User: A lone arginine stands out in this site, on a loop among many glutamates and aspartates. The target is a type II toxin-antitoxin system RelE/ParE family toxin from Chloroflexota, possibly just one domain of it, and the binder is an antibody Fv.

Target: MMLNERPEPVYEVKTASRRVERQLDKVDDEIYPKVAEAIESPADNPRPFGVKKLAGRVHRIRVGPYRIIYSIYDREKVVVIDKVDRRKERTHRQF

Starting Fv: VH: QVQLVQSGAEVQKPGASVKVSCKASGYTFLHYYINWVRQATGQGLEWMGWMDPEDGETGYAQKFQGRVTLTRNTSISTAYMELTSLRSEDTAVYYCATQRAIARGIDAHLEYWGQGTLVTVSS VL: DIQLTQSPSSLSASVGDSVTITCRASQGIKSRLAWYQQRPGKVPEVLIYAASKLASGVPSRFSGSGSGTDFTLTISSLQPEDVATYYCQKAYGYPLTFGQGTRLEIK

Modelled complex:
Amino acid sequence: MMLNERPEPVYEVKTASRRVERQLDKVDDEIYPKVAEAIESPADNPRPFGVKKLAGRVHRIRVGPYRIIYSIYDREKVVVIDKVDRRKERTHRQF
Amino acid sequence: QVQLVQSGAEVQKPGASVKVSCKASGYTFLHYYINWVRQATGQGLEWMGWMDPEDGETGYAQKFQGRVTLTRNTSISTAYMELTSLRSEDTAVYYCATQRAIARGIDAHLEYWGQGTLVTVSS
Amino acid sequence: DIQLTQSPSSLSASVGDSVTITCRASQGIKSRLAWYQQRPGKVPEVLIYAASKLASGVPSRFSGSGSGTDFTLTISSLQPEDVATYYCQKAYGYPLTFGQGTRLEIK
Repeated sequence: MMLNERPEPVYEVKTASRRVERQLDKVDDEIYPKVAEAIESPADNPRPFGVKKLAGRVHRIRVGPYRIIYSIYDREKVVVIDKVDRRKERTHRQF
Repeated sequence: QVQLVQSGAEVQKPGASVKVSCKASGYTFLHYYINWVRQATGQGLEWMGWMDPEDGETGYAQKFQGRVTLTRNTSISTAYMELTSLRSEDTAVYYCATQRAIARGIDAHLEYWGQGTLVTVSS
Repeated sequence: DIQLTQSPSSLSASVGDSVTITCRASQGIKSRLAWYQQRPGKVPEVLIYAASKLASGVPSRFSGSGSGTDFTLTISSLQPEDVATYYCQKAYGYPLTFGQGTRLEIK
């Protein structure tokens, strides 16, 4: 019997690009655990409480000053993290 | 129910190569990266590299760059580690281990481990 | 590369004791640190991930804490089966690195 069994996630969670990985590196240490949890949680439930559908398969979750934009691919059982950034930026775009 | 079953022990001479297999079962092969870690007798753990089974992308520890090659065959859920130009200091137990393919910059802990393969390099 | 230094290198304690093992990273790794137990003659097994999350099936007497550079593993109410070498591991990106290990023995 394996000691550390953990249920297989329902969805795989991937980053869209290395740019998203660099955005994650810039998240403040104090809030980082909550941001990481928000990125991991779609593996179990791709539409958790508080998620907002923006357009098509694109969704948003807010964690403190951060926004996490991700796309849900239900047939493939994949979530792709498209962006992680702070709300205060004036670079907001239409979704 | 998750299993990583590795190929048997190997004895090789200096300068030879070894290829260790790691057959996965009980989970979705493409949902986990495979990492390789070795341990010389009585010593600590040493990471060698990772491989994404979906597309075969790899990354290697600097120490092994140029000598290690990580591959897979997705149709049989099997990962491989080949180490070339063997030296006596390569004598170790070699493990394969899984890492969830969840935003790799978030958490790279190793969840399930194979039983290990002893590779002995001697004259 | 980020180095991990464990303290102590070895320790000996009695059943029922509380022991603490530390792991210090040379640079910040946020809260992305894992702890492994390797019992004599066995493969390593994950105990703790993300500094403080208990892996499935791991007894609650194990706990982890820390963020940034300073991390601890605590074993409360030590049991005979806890004889092992314990490793910390940087799980914040690549390369993965391990501490040198802490050998725990029971008196």

How should I read the comparisons?

Reply: All structures and binding outcomes here are computed, and none has been checked by experiment. HC and LC mark the antibody's heavy and light chains, numbered sequentially along each. Every mutant is compared with the parent, the best design so far.

User: What does HC Ile106Leu do in CDR-H3?

Reply: It is predicted to impair binding. The isoleucine rests against the target's helical residues Leu24, Ala36, Ile39 and Glu40, whereas the mutant cannot be placed reliably. Leucine is just as hydrophobic but branches farther from the backbone, so shape probably matters here.

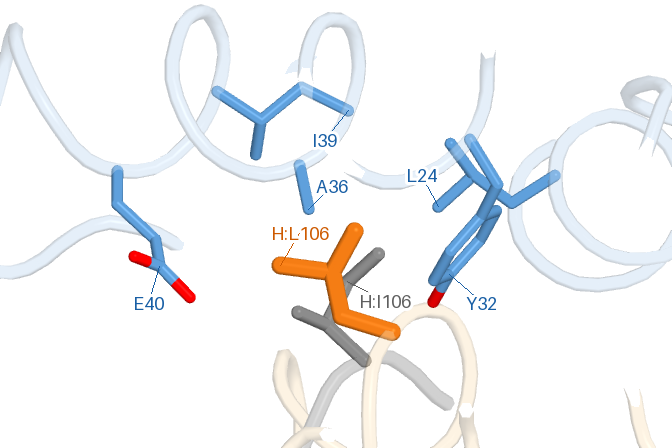
HC Ile106Leu by target Leu24, Ala36, Ile39 and Glu40, with the old side chain gray, the new one orange and target residues blue. Throughout, dashed lines are the polar contacts of just the one model drawn; the discussion ignores those that don't recur across predictions.

User: And HC Arg100Tyr, in the same loop?

Reply: This mutant is a poorer predicted binder. Despite the like charge, the arginine lies against target Arg6, as well as Pro9, and hydrogen bonds to the Pro7 backbone. Tyrosine leaves the pose uncertain, perhaps because a rigid ring cannot reproduce that reach and bonding.

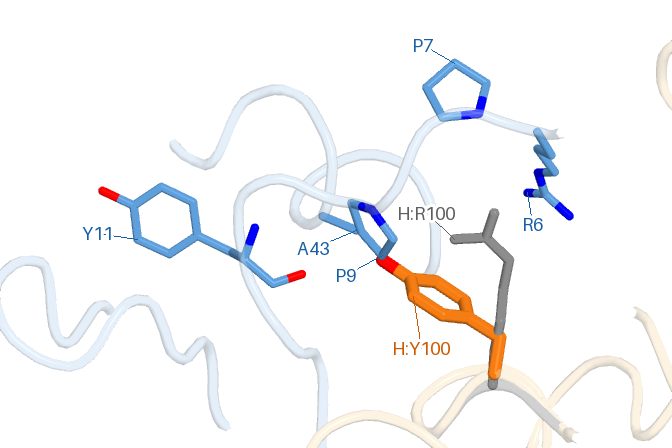
HC Arg100Tyr overlaid on the parent's pose, near target Arg6, Pro7 and Pro9.

User: What about its neighbor, with HC Ala101Glu?

Reply: It comes out behind in the prediction. The small alanine sits against target Glu12, and no dependable arrangement emerges with glutamate. A longer, negative side chain would plausibly crowd and repel that acid.

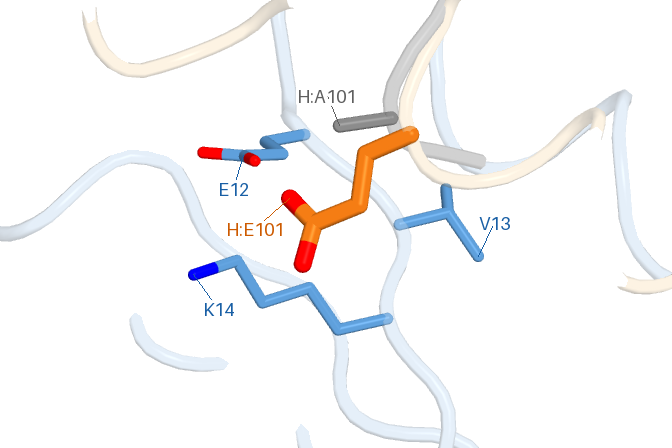
HC Ala101Glu superimposed on the parent's pose, beside target Glu12, Val13 and Lys14.

User: How does HC His109Trp fare, later in CDR-H3?

Reply: The mutant is predicted to bind more weakly. Histidine only grazes target Arg6, and the tryptophan version has no trustworthy pose. So faint a contact explains little, though the larger ring might disturb the loop.

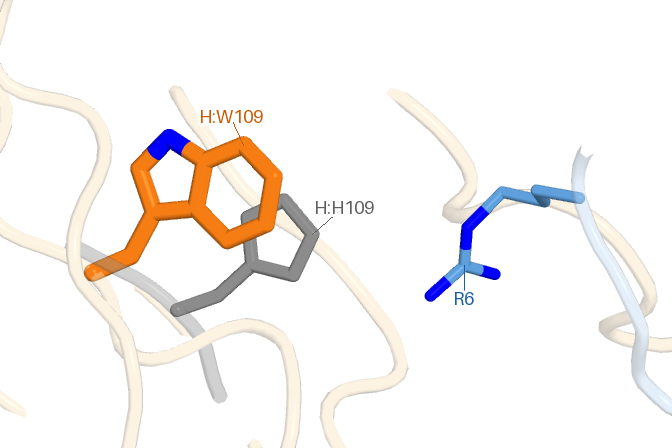
HC His109Trp near target Arg6.

User: What happens with LC Tyr92Phe in CDR-L3?

Reply: Predicted binding is weaker. The tyrosine hydrogen bonds to target Asp25, while the mutant's placement is unresolved. Phenylalanine keeps the ring and lacks only the hydroxyl, which suggests that this group helps hold the light chain on the target.

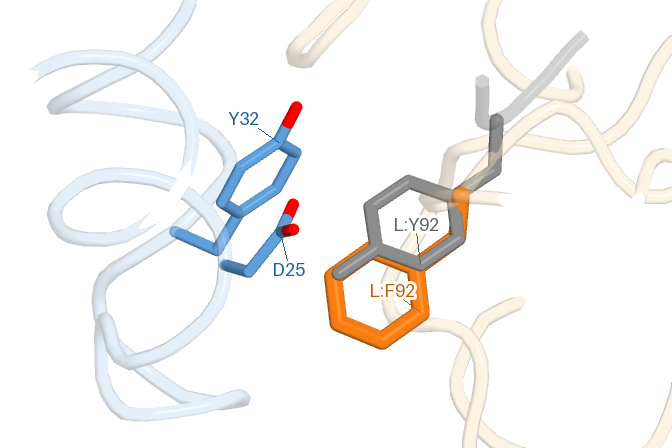
LC Tyr92Phe with target Asp25 and Tyr32.

User: Back in CDR-H3, what about HC Ala103Asn?

Reply: That replacement is predicted to impair binding. The alanine's backbone hydrogen bonds to the backbone of Val13, on a target strand. With asparagine the complex is poorly defined, possibly because such a close approach leaves little room for a larger side chain.

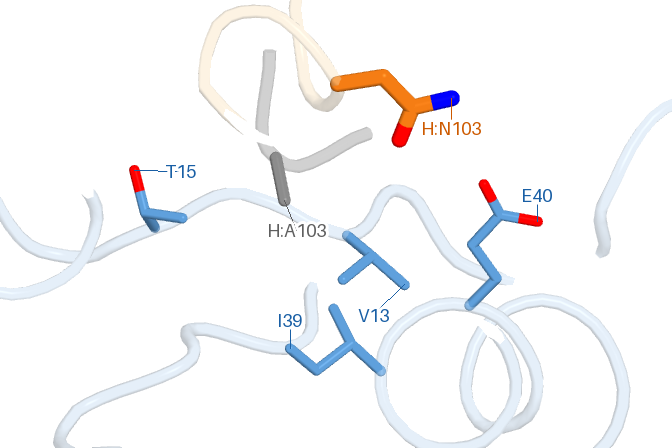
HC Ala103Asn among target Val13, Thr15, Ile39 and Glu40.

User: And HC Arg104Gln, one position along?

Reply: It is a poorer predicted binder than the parent. Arginine just brushes target Glu21, and glutamine yields no convincing pose. Losing a positive charge near an acidic surface may matter, but the contact is too marginal to establish that.

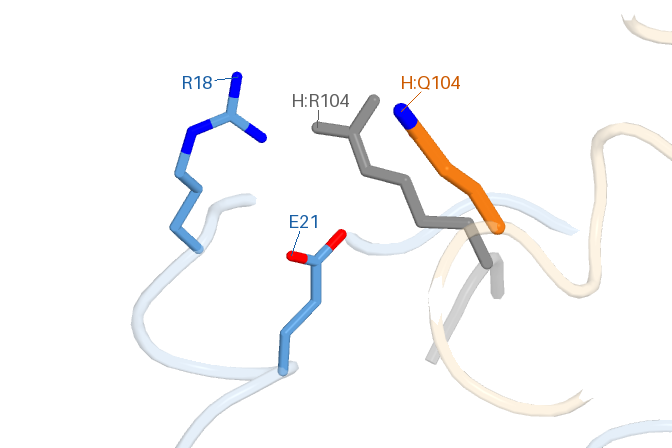
HC Arg104Gln laid onto the parent's pose, near target Arg18 and Glu21.

User: What does HC Glu111Asp do at the end of that loop?

Reply: It comes out behind in the prediction. The glutamate is only just within reach of target Asn4 and Arg6, and the mutant's position is uncertain. Aspartate keeps the charge on a shorter side chain, so it may fall short of the arginine.

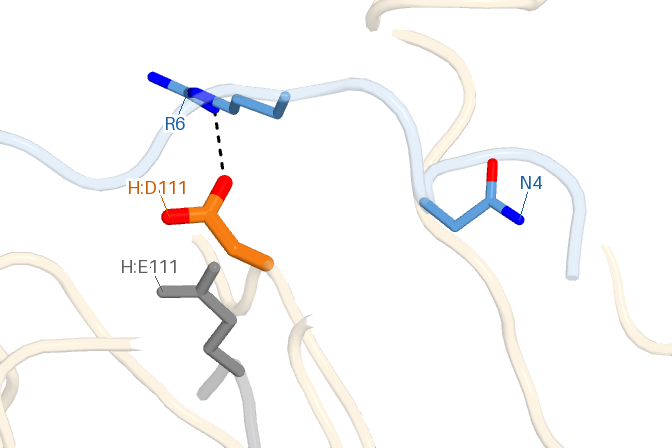
HC Glu111Asp near target Asn4 and Arg6.

User: How about HC Ile102Val, also in CDR-H3?

Reply: This mutant is predicted to bind more tightly and becomes the parent. Isoleucine contacts target Val13, Glu40 and Ala43; valine keeps Val13 and Glu40. Elsewhere, HC Asp55 gains a salt bridge to target Lys14. A smaller side chain with the same branching may let the loop settle more comfortably between strand and helix.

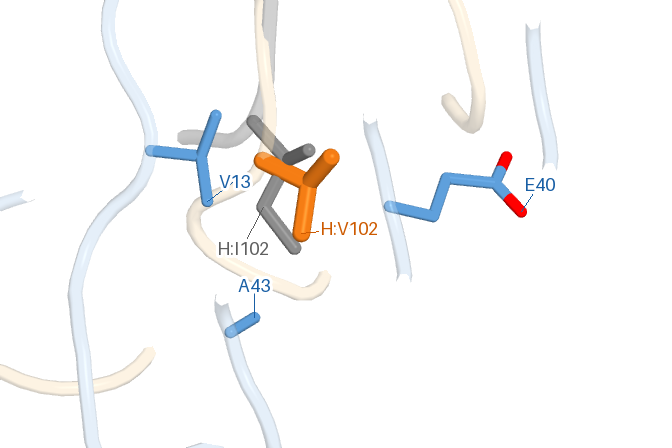
HC Ile102Val with target Val13, Glu40 and Ala43.

User: With that valine in place, what does HC Ile106Tyr do?

Reply: It is predicted to impair binding severely. The parent's isoleucine nestles against target Leu24, Ala36 and Ile39, but the tyrosine mutant finds no reliable fit. Together with the leucine result, this suggests a patch that suits isoleucine's particular shape and has little room for a ring.

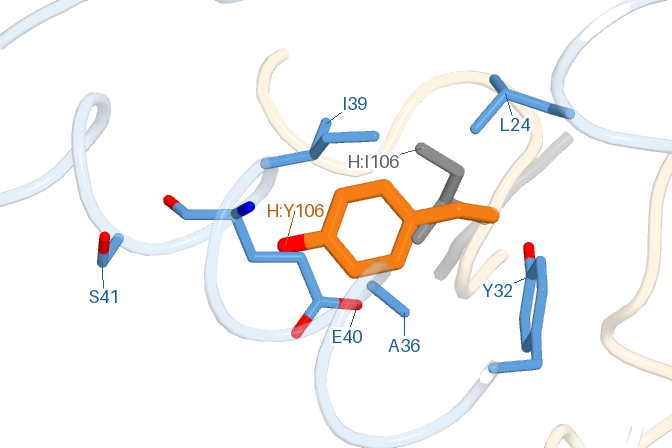
HC Ile106Tyr overlaid on the parent's pose, by target Leu24, Tyr32, Ala36 and Ile39.

User: What about HC Tyr27Gln in CDR-H1?

Reply: It comes out far behind in the prediction. Tyrosine hardly meets target Glu8, yet glutamine leaves the binding mode unclear. The contacts do not account for so large an effect; the ring may support the shape of CDR-H1 itself.

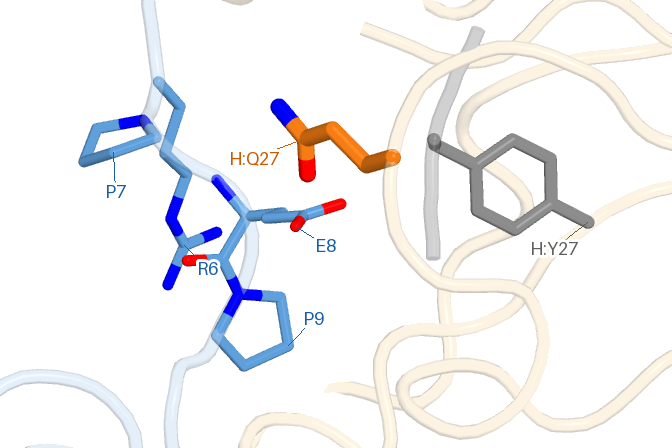
HC Tyr27Gln superimposed on the parent's pose, near target Arg6, Pro7, Glu8 and Pro9.

User: And LC Tyr49Phe, in the framework?

Reply: The mutant is predicted to bind more weakly. Tyrosine lightly touches target Arg6 in this parent, while phenylalanine has no consistent target contact. The salt bridge from HC Asp55 to target Lys14 also disappears, as does LC Tyr92's packing against target Tyr32. The hydroxyl may therefore help set the orientation of the whole Fv.

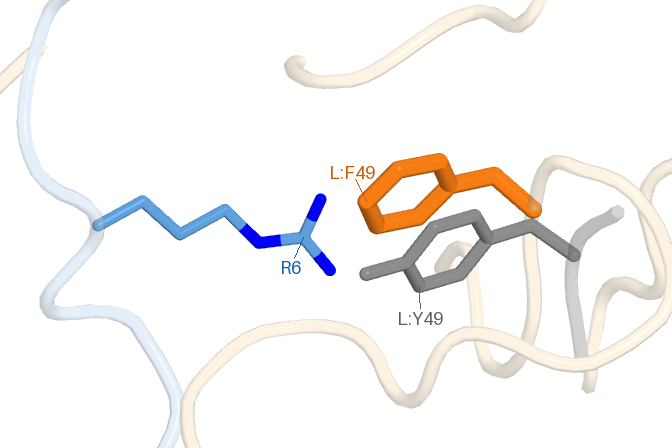
LC Tyr49Phe beside target Arg6.

User: What does HC His31Arg do in CDR-H1?

Reply: It is predicted to improve binding, so the new parent carries it along with HC Val102. Histidine lies against target Pro9 and Val10 and hydrogen bonds to the Pro9 backbone. Arginine gives up that bond but extends the packing to target Glu8, and HC Val102 gains contact with Pro9. A long, positive side chain plausibly suits this acidic stretch.

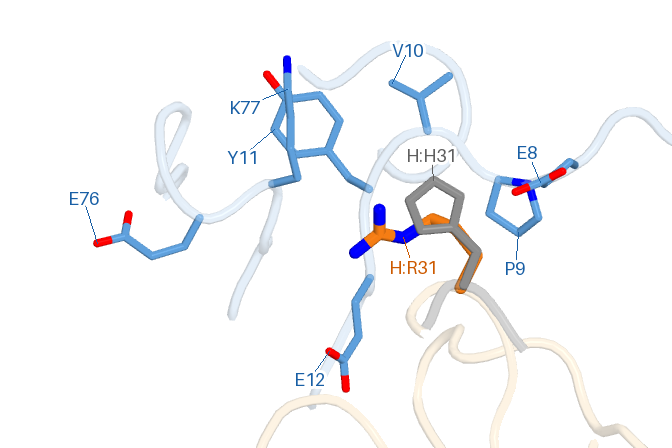
HC His31Arg with target Glu8, Pro9, Val10 and Glu12.

User: What about HC Arg100Asp in CDR-H3?

Reply: This is a much poorer predicted binder. Arginine still lies along target Arg6 and Pro9 and bonds to the Pro7 backbone, whereas aspartate gives no credible pose. An acid might seem a natural partner for Arg6, but it is short, cannot donate that hydrogen bond and brings negative charge near target Asp44. As with tyrosine, losing arginine's reach and bonding probably hurts.

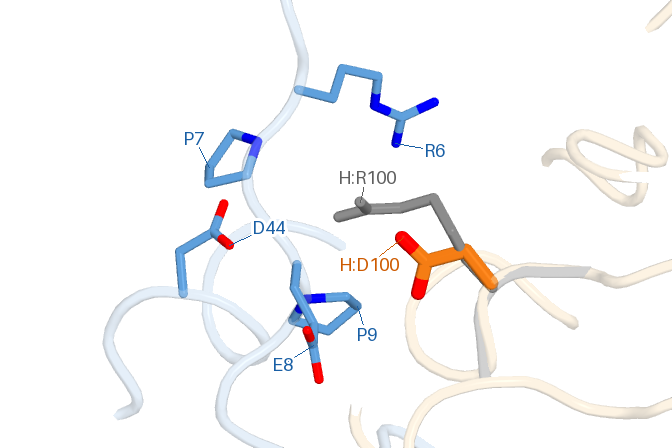
HC Arg100Asp laid onto the parent's pose, near target Arg6, Pro7, Pro9 and Asp44.

User: How does HC Glu54Asn fare in CDR-H2?

Reply: It comes out ahead in the prediction and joins the two retained replacements in the parent. The glutamate sits close to target Glu12, negative against negative. Asparagine hydrogen bonds to that same residue, so the gain likely comes from trading repulsion for a polar partner.

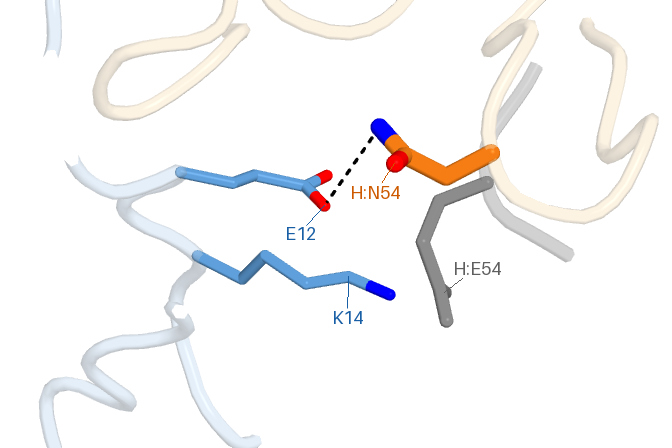
HC Glu54Asn with target Glu12 and Lys14.

User: And HC Tyr32Asn, in CDR-H1?

Reply: That replacement is predicted to impair binding. The tyrosine covers target Glu8 and Pro9, while asparagine keeps no lasting contact. LC Tyr92 also loses its bond to the target's Asp25 backbone, although HC Arg104 is no longer near the like-charged target Lys14. Rings often pack well on proline, and a small amide probably cannot substitute.

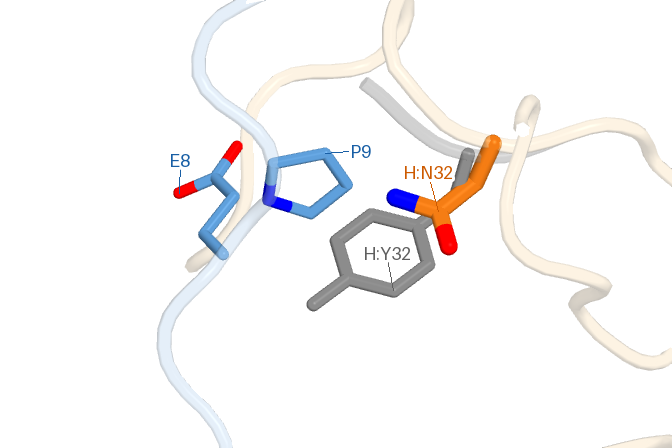
HC Tyr32Asn near target Glu8 and Pro9.

User: What about HC Tyr32Gln at the same position?

Reply: It too is predicted to bind more weakly. Glutamine likewise loses the packing on target Glu8 and Pro9 and forms nothing steady instead. Its extra length does not restore contact, which points to the ring's broad surface as the useful feature.

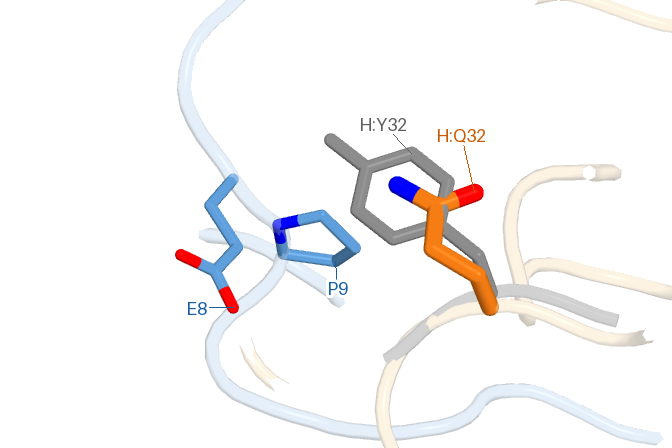
HC Tyr32Gln near target Glu8 and Pro9.

User: What does LC Tyr92Asp do in CDR-L3?

Reply: Predicted binding is far weaker. In this parent, the tyrosine hydrogen bonds to both the side chain and backbone of target Asp25 and leans on target Tyr32. The mutant has no well-defined pose. Aspartate removes the hydroxyl, as phenylalanine does, but also discards the ring and puts an acid near Asp25, which may explain the larger loss.

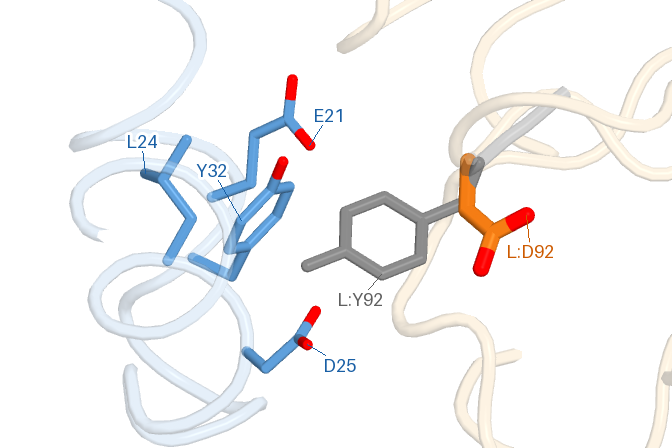
LC Tyr92Asp overlaid on the parent's pose, by target Glu21, Leu24, Asp25 and Tyr32.

User: Which design is best overall?

Reply: The one combining HC His31Arg, Glu54Asn and Ile102Val, with the light chain unchanged. It is a far better predicted binder than the start, and its interface is modelled with confidence.

Final Fv: VH: QVQLVQSGAEVQKPGASVKVSCKASGYTFLRYYINWVRQATGQGLEWMGWMDPNDGETGYAQKFQGRVTLTRNTSISTAYMELTSLRSEDTAVYYCATQRAVARGIDAHLEYWGQGTLVTVSS VL: DIQLTQSPSSLSASVGDSVTITCRASQGIKSRLAWYQQRPGKVPEVLIYAASKLASGVPSRFSGSGSGTDFTLTISSLQPEDVATYYCQKAYGYPLTFGQGTRLEIK

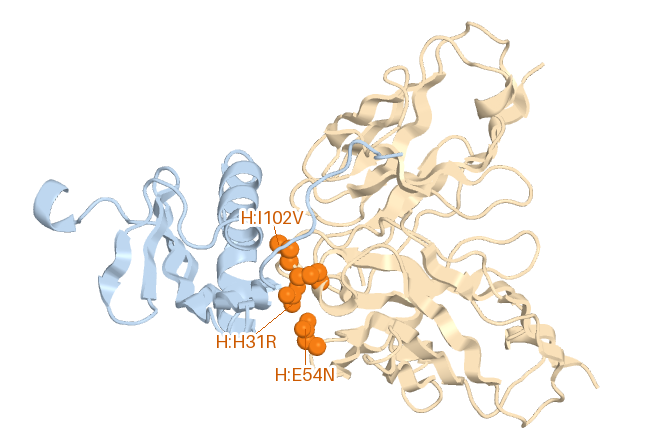
The whole final complex, with the target pale blue, the binder pale orange and the side chains that differ from the start as orange spheres.

User: What does this target want from a binder?

Reply: The predictions favor a closely fitted CDR-H3. Small alanines at HC 101 and 103 accompany backbone bonds to target Val13, valine suits HC 102 between strand and helix, and isoleucine at HC 106 fits target Leu24, Ala36 and Ile39.

Along the target's N-terminal stretch, they favor long side chains and rings. HC Arg100 bonds to the target's Pro7 backbone and, in the final model, pairs with its Asp44, while HC Glu111 pairs with its Arg6. HC Arg31 and HC Tyr32 cover target Glu8 and Pro9. Nearby, neutral HC Asn54 partners target Glu12.

On the light chain, they favor tyrosines with their hydroxyls: LC Tyr92 at target Asp25 and Tyr32, and LC Tyr49 at target Arg6. LC Lys30, bridging to target Asp29, and HC Thr28, bonding to target Glu8, also contribute contacts, though neither is varied here.

The predictions disfavor acids facing the target's acids, extra bulk in CDR-H3 and polar substitutes for the tyrosine rings. They also argue against treating lightly contacting residues, such as HC Tyr27, Arg104 and His109, as free to change.